Antibody Fv designs against a heavy-metal-associated domain-containing protein

The target was a heavy-metal-associated domain-containing protein from Alphaproteobacteria.

Target sequence, possibly a single domain: MATFSIPSTSCGHCRAKVEKTIHALDAEAQIDFDMASRSINLRSRADPDSVQTALAAAGYPASLV

Starting Fv, numbered sequentially along each chain: VH: EVQLEESGPELVKPGASVKISCKASGYALTYYVFNWLRQKPGQGLEWIGWVLGGITRYNEKFKDKATLTADTSSSIVYMHLSSLTSDDNAVYFCTRATNRRGKSYWGEGTLLTVSS VL: DILMTQTPLSLPVSLGDQASISCRSSQSILNSNGDNVLEWYLQKPGQSPTLLIYKASKRASGVPDRFSGSGSGTDFTLKISRVEAEDLGVYYCFQATWLSRTFGAGTKLEVK

The two are predicted to dock like this:
Amino acid sequence: MATFSIPSTSCGHCRAKVEKTIHALDAEAQIDFDMASRSINLRSRADPDSVQTALAAAGYPASLV
Amino acid sequence: EVQLEESGPELVKPGASVKISCKASGYALTYYVFNWLRQKPGQGLEWIGWVLGGITRYNEKFKDKATLTADTSSSIVYMHLSSLTSDDNAVYFCTRATNRRGKSYWGEGTLLTVSS
Amino acid sequence: DILMTQTPLSLPVSLGDQASISCRSSQSILNSNGDNVLEWYLQKPGQSPTLLIYKASKRASGVPDRFSGSGSGTDFTLKISRVEAEDLGVYYCFQATWLSRTFGAGTKLEVK
């Protein structure tokens, strides 16, 4: 379980792009969005650094909480 | 134990292309970032690019020289080098990028020789 | 791309001396986690490089405590408190931000 702050997520289309990016790394990833705090709770086998790298490459810089 | 197995030495003619492989046994390639590096004889290390599944980024110097791909079903990362000249003579390393706990994994290197 | 400037390029020492190697980046390499993503590698003659320091100041497993890294933002230092023969070789700094990576040119540590 890892929590990421993704400050640039403000809308439903942003959520969909983040989910697609993460599922491209791990199709079985479990993603729990908190849109109010613009964060996610993630259960994935992908390394957290790889998740952050992929999100940054997609235009969604994230920080690990 | 994690192992990165690079393809063996390559001897090619100028103008040819080569595809160097790096087998990442025990990994799903979309879970980890892989770097490609080179080292010319007697010179320093240069970063070529990284690959994470279908995502890549390149050192601008190599954008027209190198293409990085991943075959996730076989757990092999590839680097294609085009339009080879003697300036491309080097050892080419694949690495799994250092993680937050300081784990770093290196292939043995692939020697590329371009000769006429 | 972020340029990494290493100084000196050649560092002759006597065994037992302290050695200090500088690495400066053209822009901050503090990532979104608040980590300075700066690594130091040693390449001994005839060998592949090995990781010494990650996150600017953390020693990799098995690295002796005579190696220390420091610095933040753009200015980083590797120190060796008492150089031993096994420490000779070329030292590289390396930045590993999310999107780009860059090596310094290297510093050759050699006996006077």

All structures and binding effects described here were computed, not measured.

The first candidate was light W98N+L99I, in CDR-L3. Trp98 had rested against target Asp49, Gln52, Thr53 and Ala56, and Leu99 against Ala56 and Ala57. Relative to the start, the pair seemed to leave predicted complex formation unaffected, and was not kept. Asn98 hydrogen-bonded to target Thr53, Ile99 made no lasting contact, and light Ser32 gained a bond to target Ser63. Polar gains may have offset the lost packing.

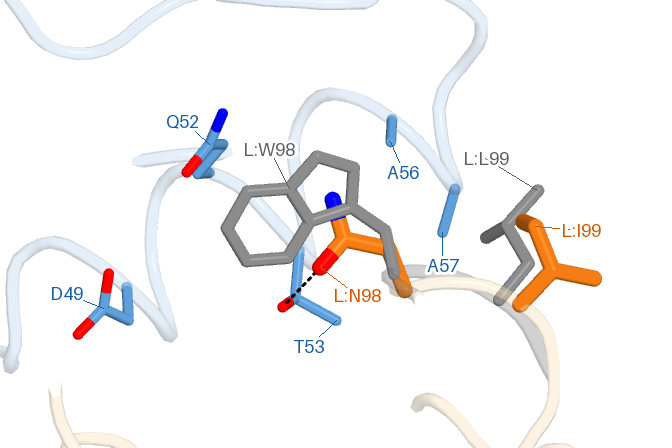
Light W98N+L99I near target Asp49, Gln52, Thr53, Ala56 and Ala57, with old side chains gray, new ones orange and target residues blue. Here and below, any dashes link polar atoms that lie close in one sampled model; only those that persist from model to model count as bonds in the text.

Heavy T30R+Y31N changed CDR-H1, where Thr30 touched target Leu25 and bonded to its backbone. Tyr31 lay against target Asp26, Arg45 and Ala46, its backbone bonding to Asp47 and Ser50. The pair left the modelled hold looser. Arg30 lost the hydrogen bond, Asn31 kept only the bond to Ser50, and heavy Val33 let go of that serine. The loop probably sat less snugly without its threonine and aromatic ring.

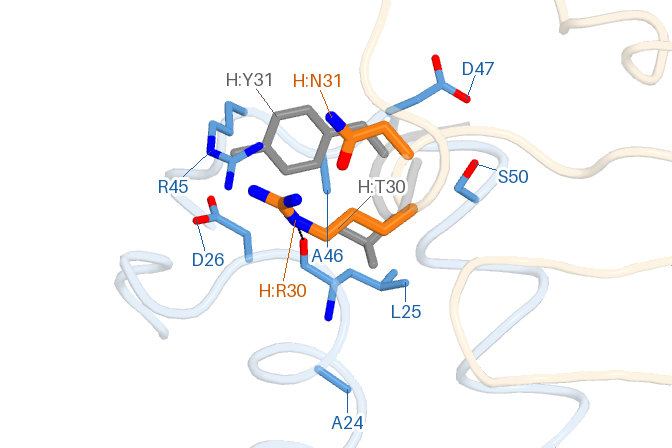
Heavy T30R+Y31N with target Leu25, Asp26, Arg45, Ala46, Asp47 and Ser50.

Next came heavy I55V+light N33K. Ile55, in CDR-H2, touched target Ala54, while Asn33, in CDR-L1, bonded to target Gln52 and the Leu64 backbone. When both were introduced, the predicted complex was much weaker, and no reliable pose emerged. Lysine may have been a poor substitute for a short amide, though the smaller valine could also have mattered.

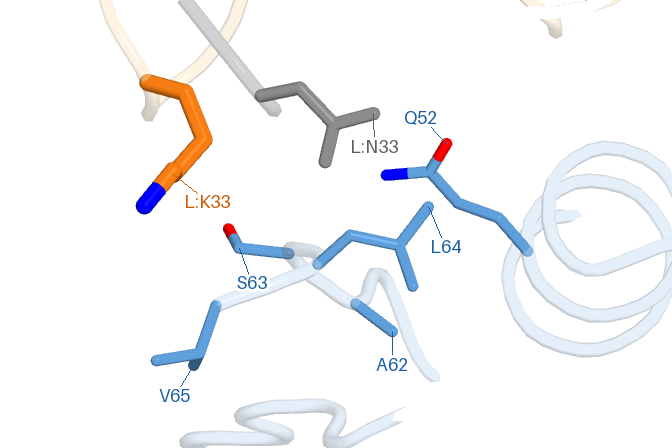
Light N33K with target Gln52, Ser63 and Leu64.

Heavy T98R+light N33Q lengthened that same amide and replaced a CDR-H3 threonine that only grazed target Asp49. With both present, the hold was expected to loosen. Gln33 still reached target Leu64 but lost Gln52, Arg98 found no steady partner, and heavy Arg100 lost its backbone bond to Asp49. Either longer side chain could have disturbed the fit.

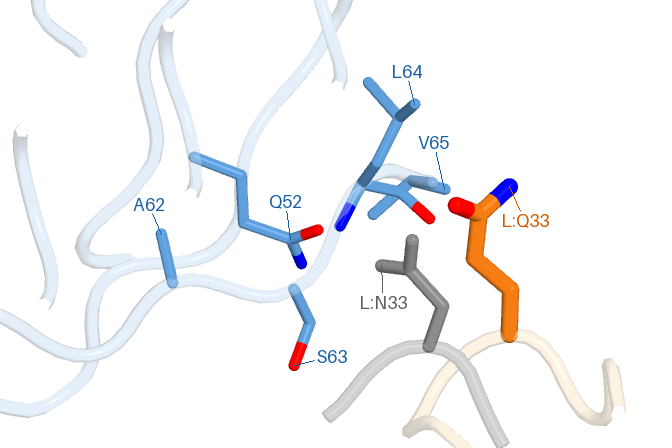
Light N33Q with target Gln52, Ser63 and Leu64.

Heavy R57L+light W98A removed the CDR-L3 tryptophan and a CDR-H2 arginine that touched target Ala57 and bonded to its backbone. Predicted affinity increased over the start, making this the best design so far. Neither new residue engaged the target steadily; light Ser32 gained the bond to target Ser63, and heavy Tyr31 lost its bond to Ser50. These contacts did not explain the gain, although shedding bulk may have eased the fit.

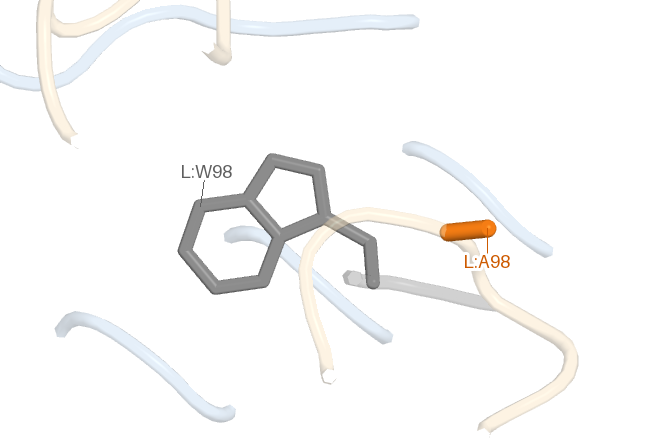
Light W98A, with the earlier binder superimposed on the candidate's pose and no target residue near enough to draw.

On that background came heavy T30F+light S32A. Thr30 still bonded to the target's Leu25 backbone, and Ser32 to Ser63 and the Ala62 backbone. With this pair, computed affinity fell sharply. Phe30 and Ala32 touched Leu25 and Ser63, respectively, without hydrogen bonds. A bulky ring unable to bond to the Leu25 backbone was a plausible cause, but was not tested alone.

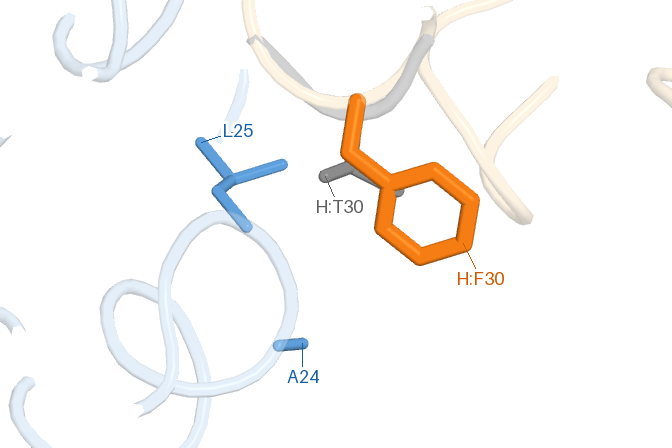
Heavy T30F with target Ala24 and Leu25.

In heavy L52K+R100H, the CDR-H2 leucine had nestled among target Leu25, Ser50 and Ala54, and the CDR-H3 arginine had bonded through its backbone to Asp49. Against the best design so far, the pair seemed to strongly disfavor predicted complex formation. No trustworthy pose was found. Burying a charge in that largely nonpolar patch was probably costly.

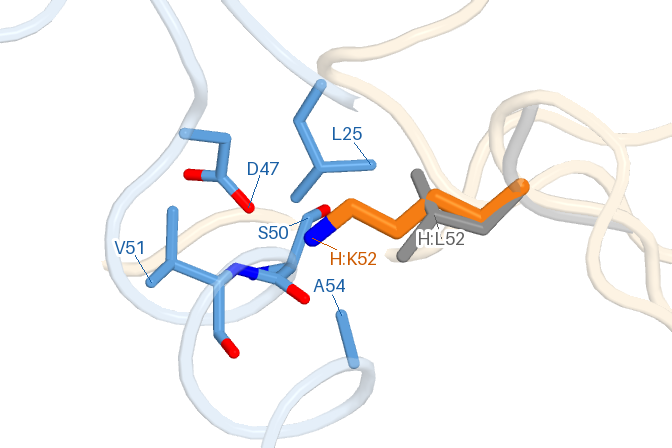
Heavy L52K, superimposed on the earlier design's pose, with target Leu25, Ser50 and Ala54.

Heavy L29I+light S32P replaced a CDR-H1 leucine with no steady target contact and the serine bonded to target Ala62 and Ser63. The pair left the modelled hold tighter and was carried forward, joining heavy R57L+light W98A in the best design so far. Ile29 stayed off the target, and Pro32 simply leaned on Ser63, so the serine's bonds appeared dispensable. Either replacement might have helped by shaping its loop.

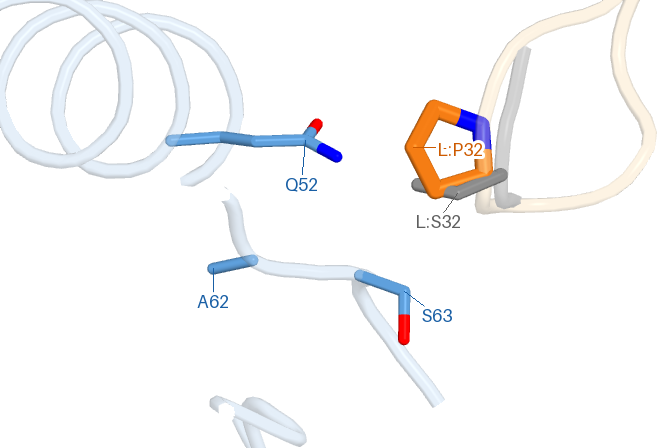
Light S32P with target Gln52, Ala62 and Ser63.

Heavy Y31F+N99P followed. Tyr31 now covered target Leu25, Asp26, Arg45 and Ala46, while Asn99, in CDR-H3, merely brushed Asp47 and Asp49. When these were introduced, the predicted complex was weaker. Phe31 kept most of the tyrosine's contacts, and both Pro99 and heavy Arg100 pressed against Asp49. The contacts gave no clear reason, but proline may have constrained CDR-H3 unfavorably.

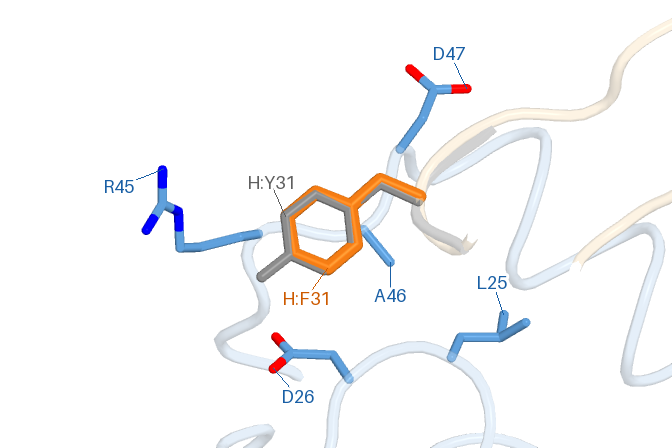
Heavy Y31F with target Leu25, Asp26, Arg45, Ala46 and Asp47.

Heavy T30S+Y31F trimmed a methyl from the threonine at target Leu25 and the hydroxyl from the neighboring tyrosine. With both present, the hold was expected to stay about the same, and neither was adopted. Both residues preserved their predecessors' contacts, suggesting that a small hydroxyl side chain at heavy 30 and a six-membered aromatic ring at heavy 31 sufficed.

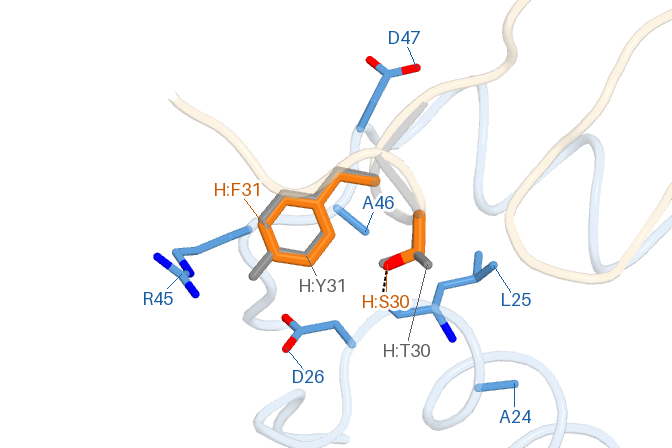
Heavy T30S+Y31F with target Leu25, Asp26, Arg45, Ala46 and Asp47.

Heavy Y31F+light K58N paired the same ring replacement with one at a CDR-L2 lysine that had no stable target contact. Predicted affinity was roughly maintained, and the best design so far stood. Phe31 reproduced the tyrosine's contacts, and Asn58 stayed clear of the target. This made Pro99 the likelier liability in Y31F+N99P.

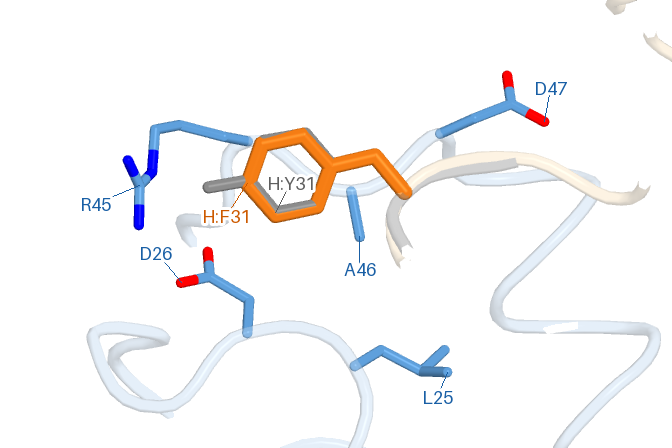
Heavy Y31F beside target Leu25, Asp26, Arg45 and Ala46.

Heavy T30R+Y32G replaced the threonine at target Leu25 and a tyrosine resting on target Asp47. With these, computed affinity fell steeply. Arg30 bonded to the backbones of target Ala24 and Leu25, but Gly32 scarcely reached Asp47, and heavy Val33 lost Ser50. As with T30R+Y31N, introducing arginine while removing a ring probably unseated CDR-H1.

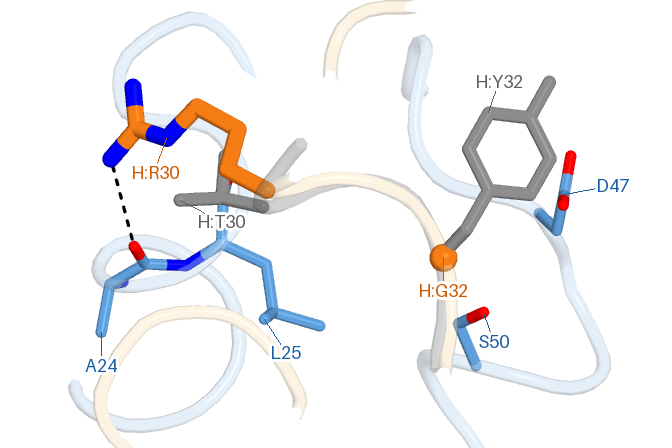
Heavy T30R+Y32G with target Ala24, Leu25, Asp47 and Ser50.

Heavy V33H+L52Y addressed the target's helical face. Val33 touched target Ser50 and Thr53 and bonded to Ser50 through its backbone, while Leu52 touched Leu25, Ser50 and Ala54. The pair seemed to strongly disfavor predicted complex formation, and yielded no dependable pose. There was probably too little room for rings against the helix.

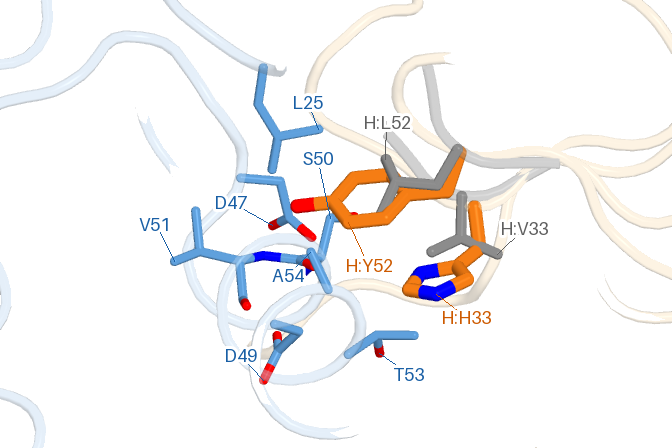
Heavy V33H+L52Y, superimposed on the earlier design's pose, with target Leu25, Ser50, Thr53 and Ala54.

Heavy Y31F+light P32S again changed the ring over target Arg45 and Ala46, and returned the proline on target Ser63 to serine. This left the modelled hold about as it was, and was not kept. Phe31 retained its contacts except Leu25, and Ser32 bonded to Ser63. Since Y31F appeared neutral elsewhere, heavy Ile29 may have contributed more than light Pro32 to their joint gain.

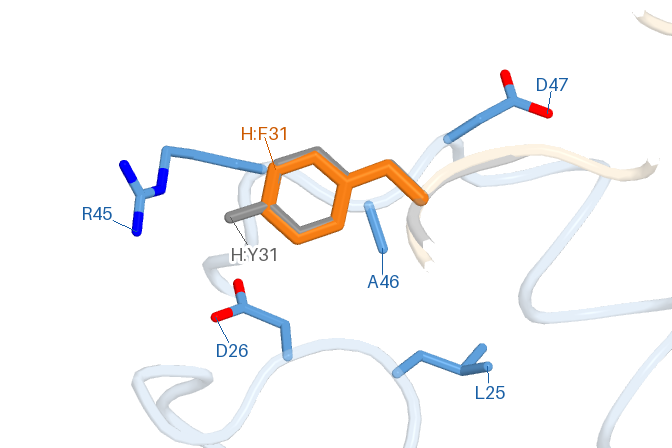
Heavy Y31F among target Leu25, Asp26, Arg45, Ala46 and Asp47.

Heavy Y31H+R100G replaced that same tyrosine and the arginine whose backbone bonded to target Asp49. When they were introduced, the predicted complex was weaker. Gly100 kept the bond, and heavy Asn99 gained contacts with target Asp47 and Asp49. His31 bonded to the Arg45 backbone but left Leu25 and Asp26, and heavy Val33 lost Ser50. A smaller, more polar ring may have covered this surface poorly, or glycine may have slackened CDR-H3.

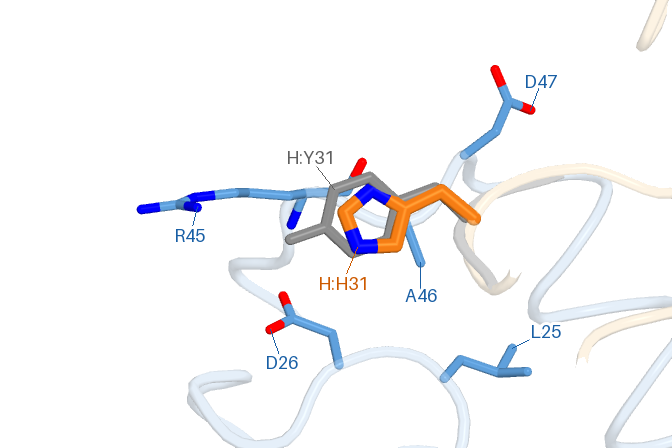
Heavy Y31H with target Leu25, Asp26, Arg45, Ala46 and Asp47.

Heavy L52W+I55Y enlarged the aliphatic residues that met at target Ala54. With both present, the hold was expected to loosen greatly. No credible pose was obtained, as in every candidate replacing Leu52. Crowding against the helix was the likely reason.

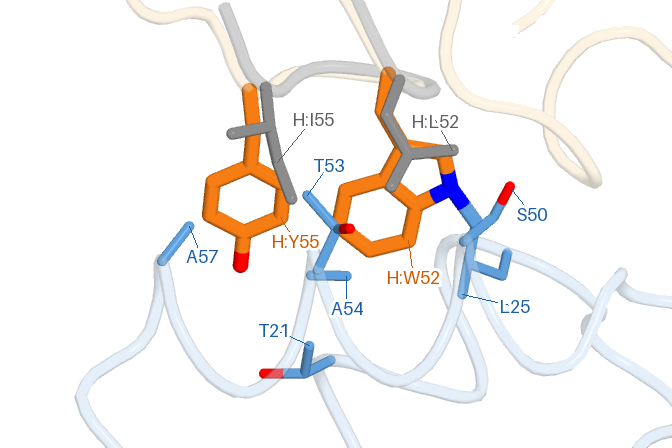
Heavy L52W+I55Y with target Leu25, Ser50, Thr53, Ala54 and Ala57.

Heavy V33Y+R100T replaced the valine on target Ser50 and Thr53 and the arginine at Asp49. Predicted affinity decreased relative to the best design so far. Thr100 added a hydrogen bond to Asp49, and heavy Arg101 formed a salt bridge with target Asp47. However, Tyr33 lost Thr53, while light Pro32 and Asn33 lost target Ser63 and Gln52. The larger ring may have shifted the Fv.

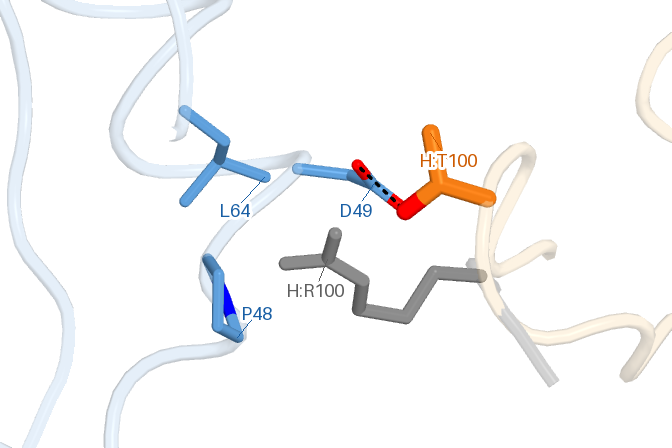
Heavy R100T with target Pro48, Asp49 and Leu64.

The best design overall carried heavy L29I+R57L and light S32P+W98A. It was predicted to bind far better than the start, with a confidently modelled interface.

Final sequence: VH: EVQLEESGPELVKPGASVKISCKASGYAITYYVFNWLRQKPGQGLEWIGWVLGGITLYNEKFKDKATLTADTSSSIVYMHLSSLTSDDNAVYFCTRATNRRGKSYWGEGTLLTVSS VL: DILMTQTPLSLPVSLGDQASISCRSSQSILNPNGDNVLEWYLQKPGQSPTLLIYKASKRASGVPDRFSGSGSGTDFTLKISRVEAEDLGVYYCFQATALSRTFGAGTKLEVK

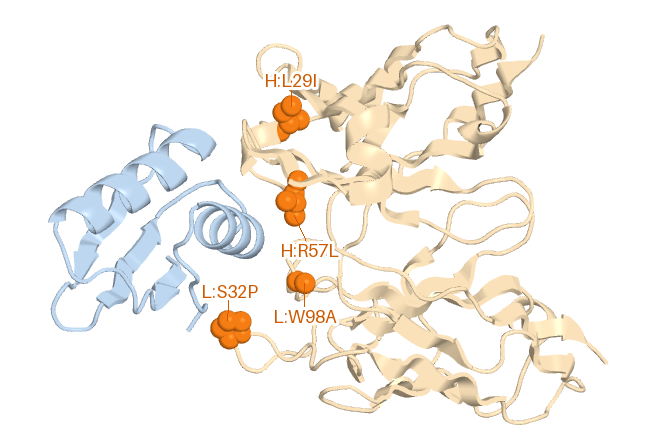
The final complex, with the target pale blue, the binder pale orange and side chains differing from the start as orange spheres.

The predictions favored a close-fitting CDR-H1, with threonine or serine at heavy 30 for the target's Leu25 backbone, tyrosine or phenylalanine at heavy 31 over Asp26, Arg45 and Ala46, and heavy Tyr32 on Asp47. Against the target helix at Ser50, Thr53 and Ala54, they favored keeping aliphatic heavy Val33, Leu52 and Ile55, alongside heavy Trp50, which was never varied. Heavy Arg100 held target Asp49 through its backbone, light Asn33 bridged target Gln52 and Leu64, and light Leu99 covered target Ala56 and Ala57. Proline or serine suited light 32, and neither heavy Arg57 nor light Trp98 appeared necessary.

Because replacements came in pairs, individual blame remained an inference. The predictions nonetheless argued against bulk at heavy 30, rings at heavy 33, 52 or 55, charge at heavy 52, proline at heavy 99 and longer side chains at light 33. Extra polar contacts around target Asp47 and Asp49 did not rescue candidates that lost packing elsewhere.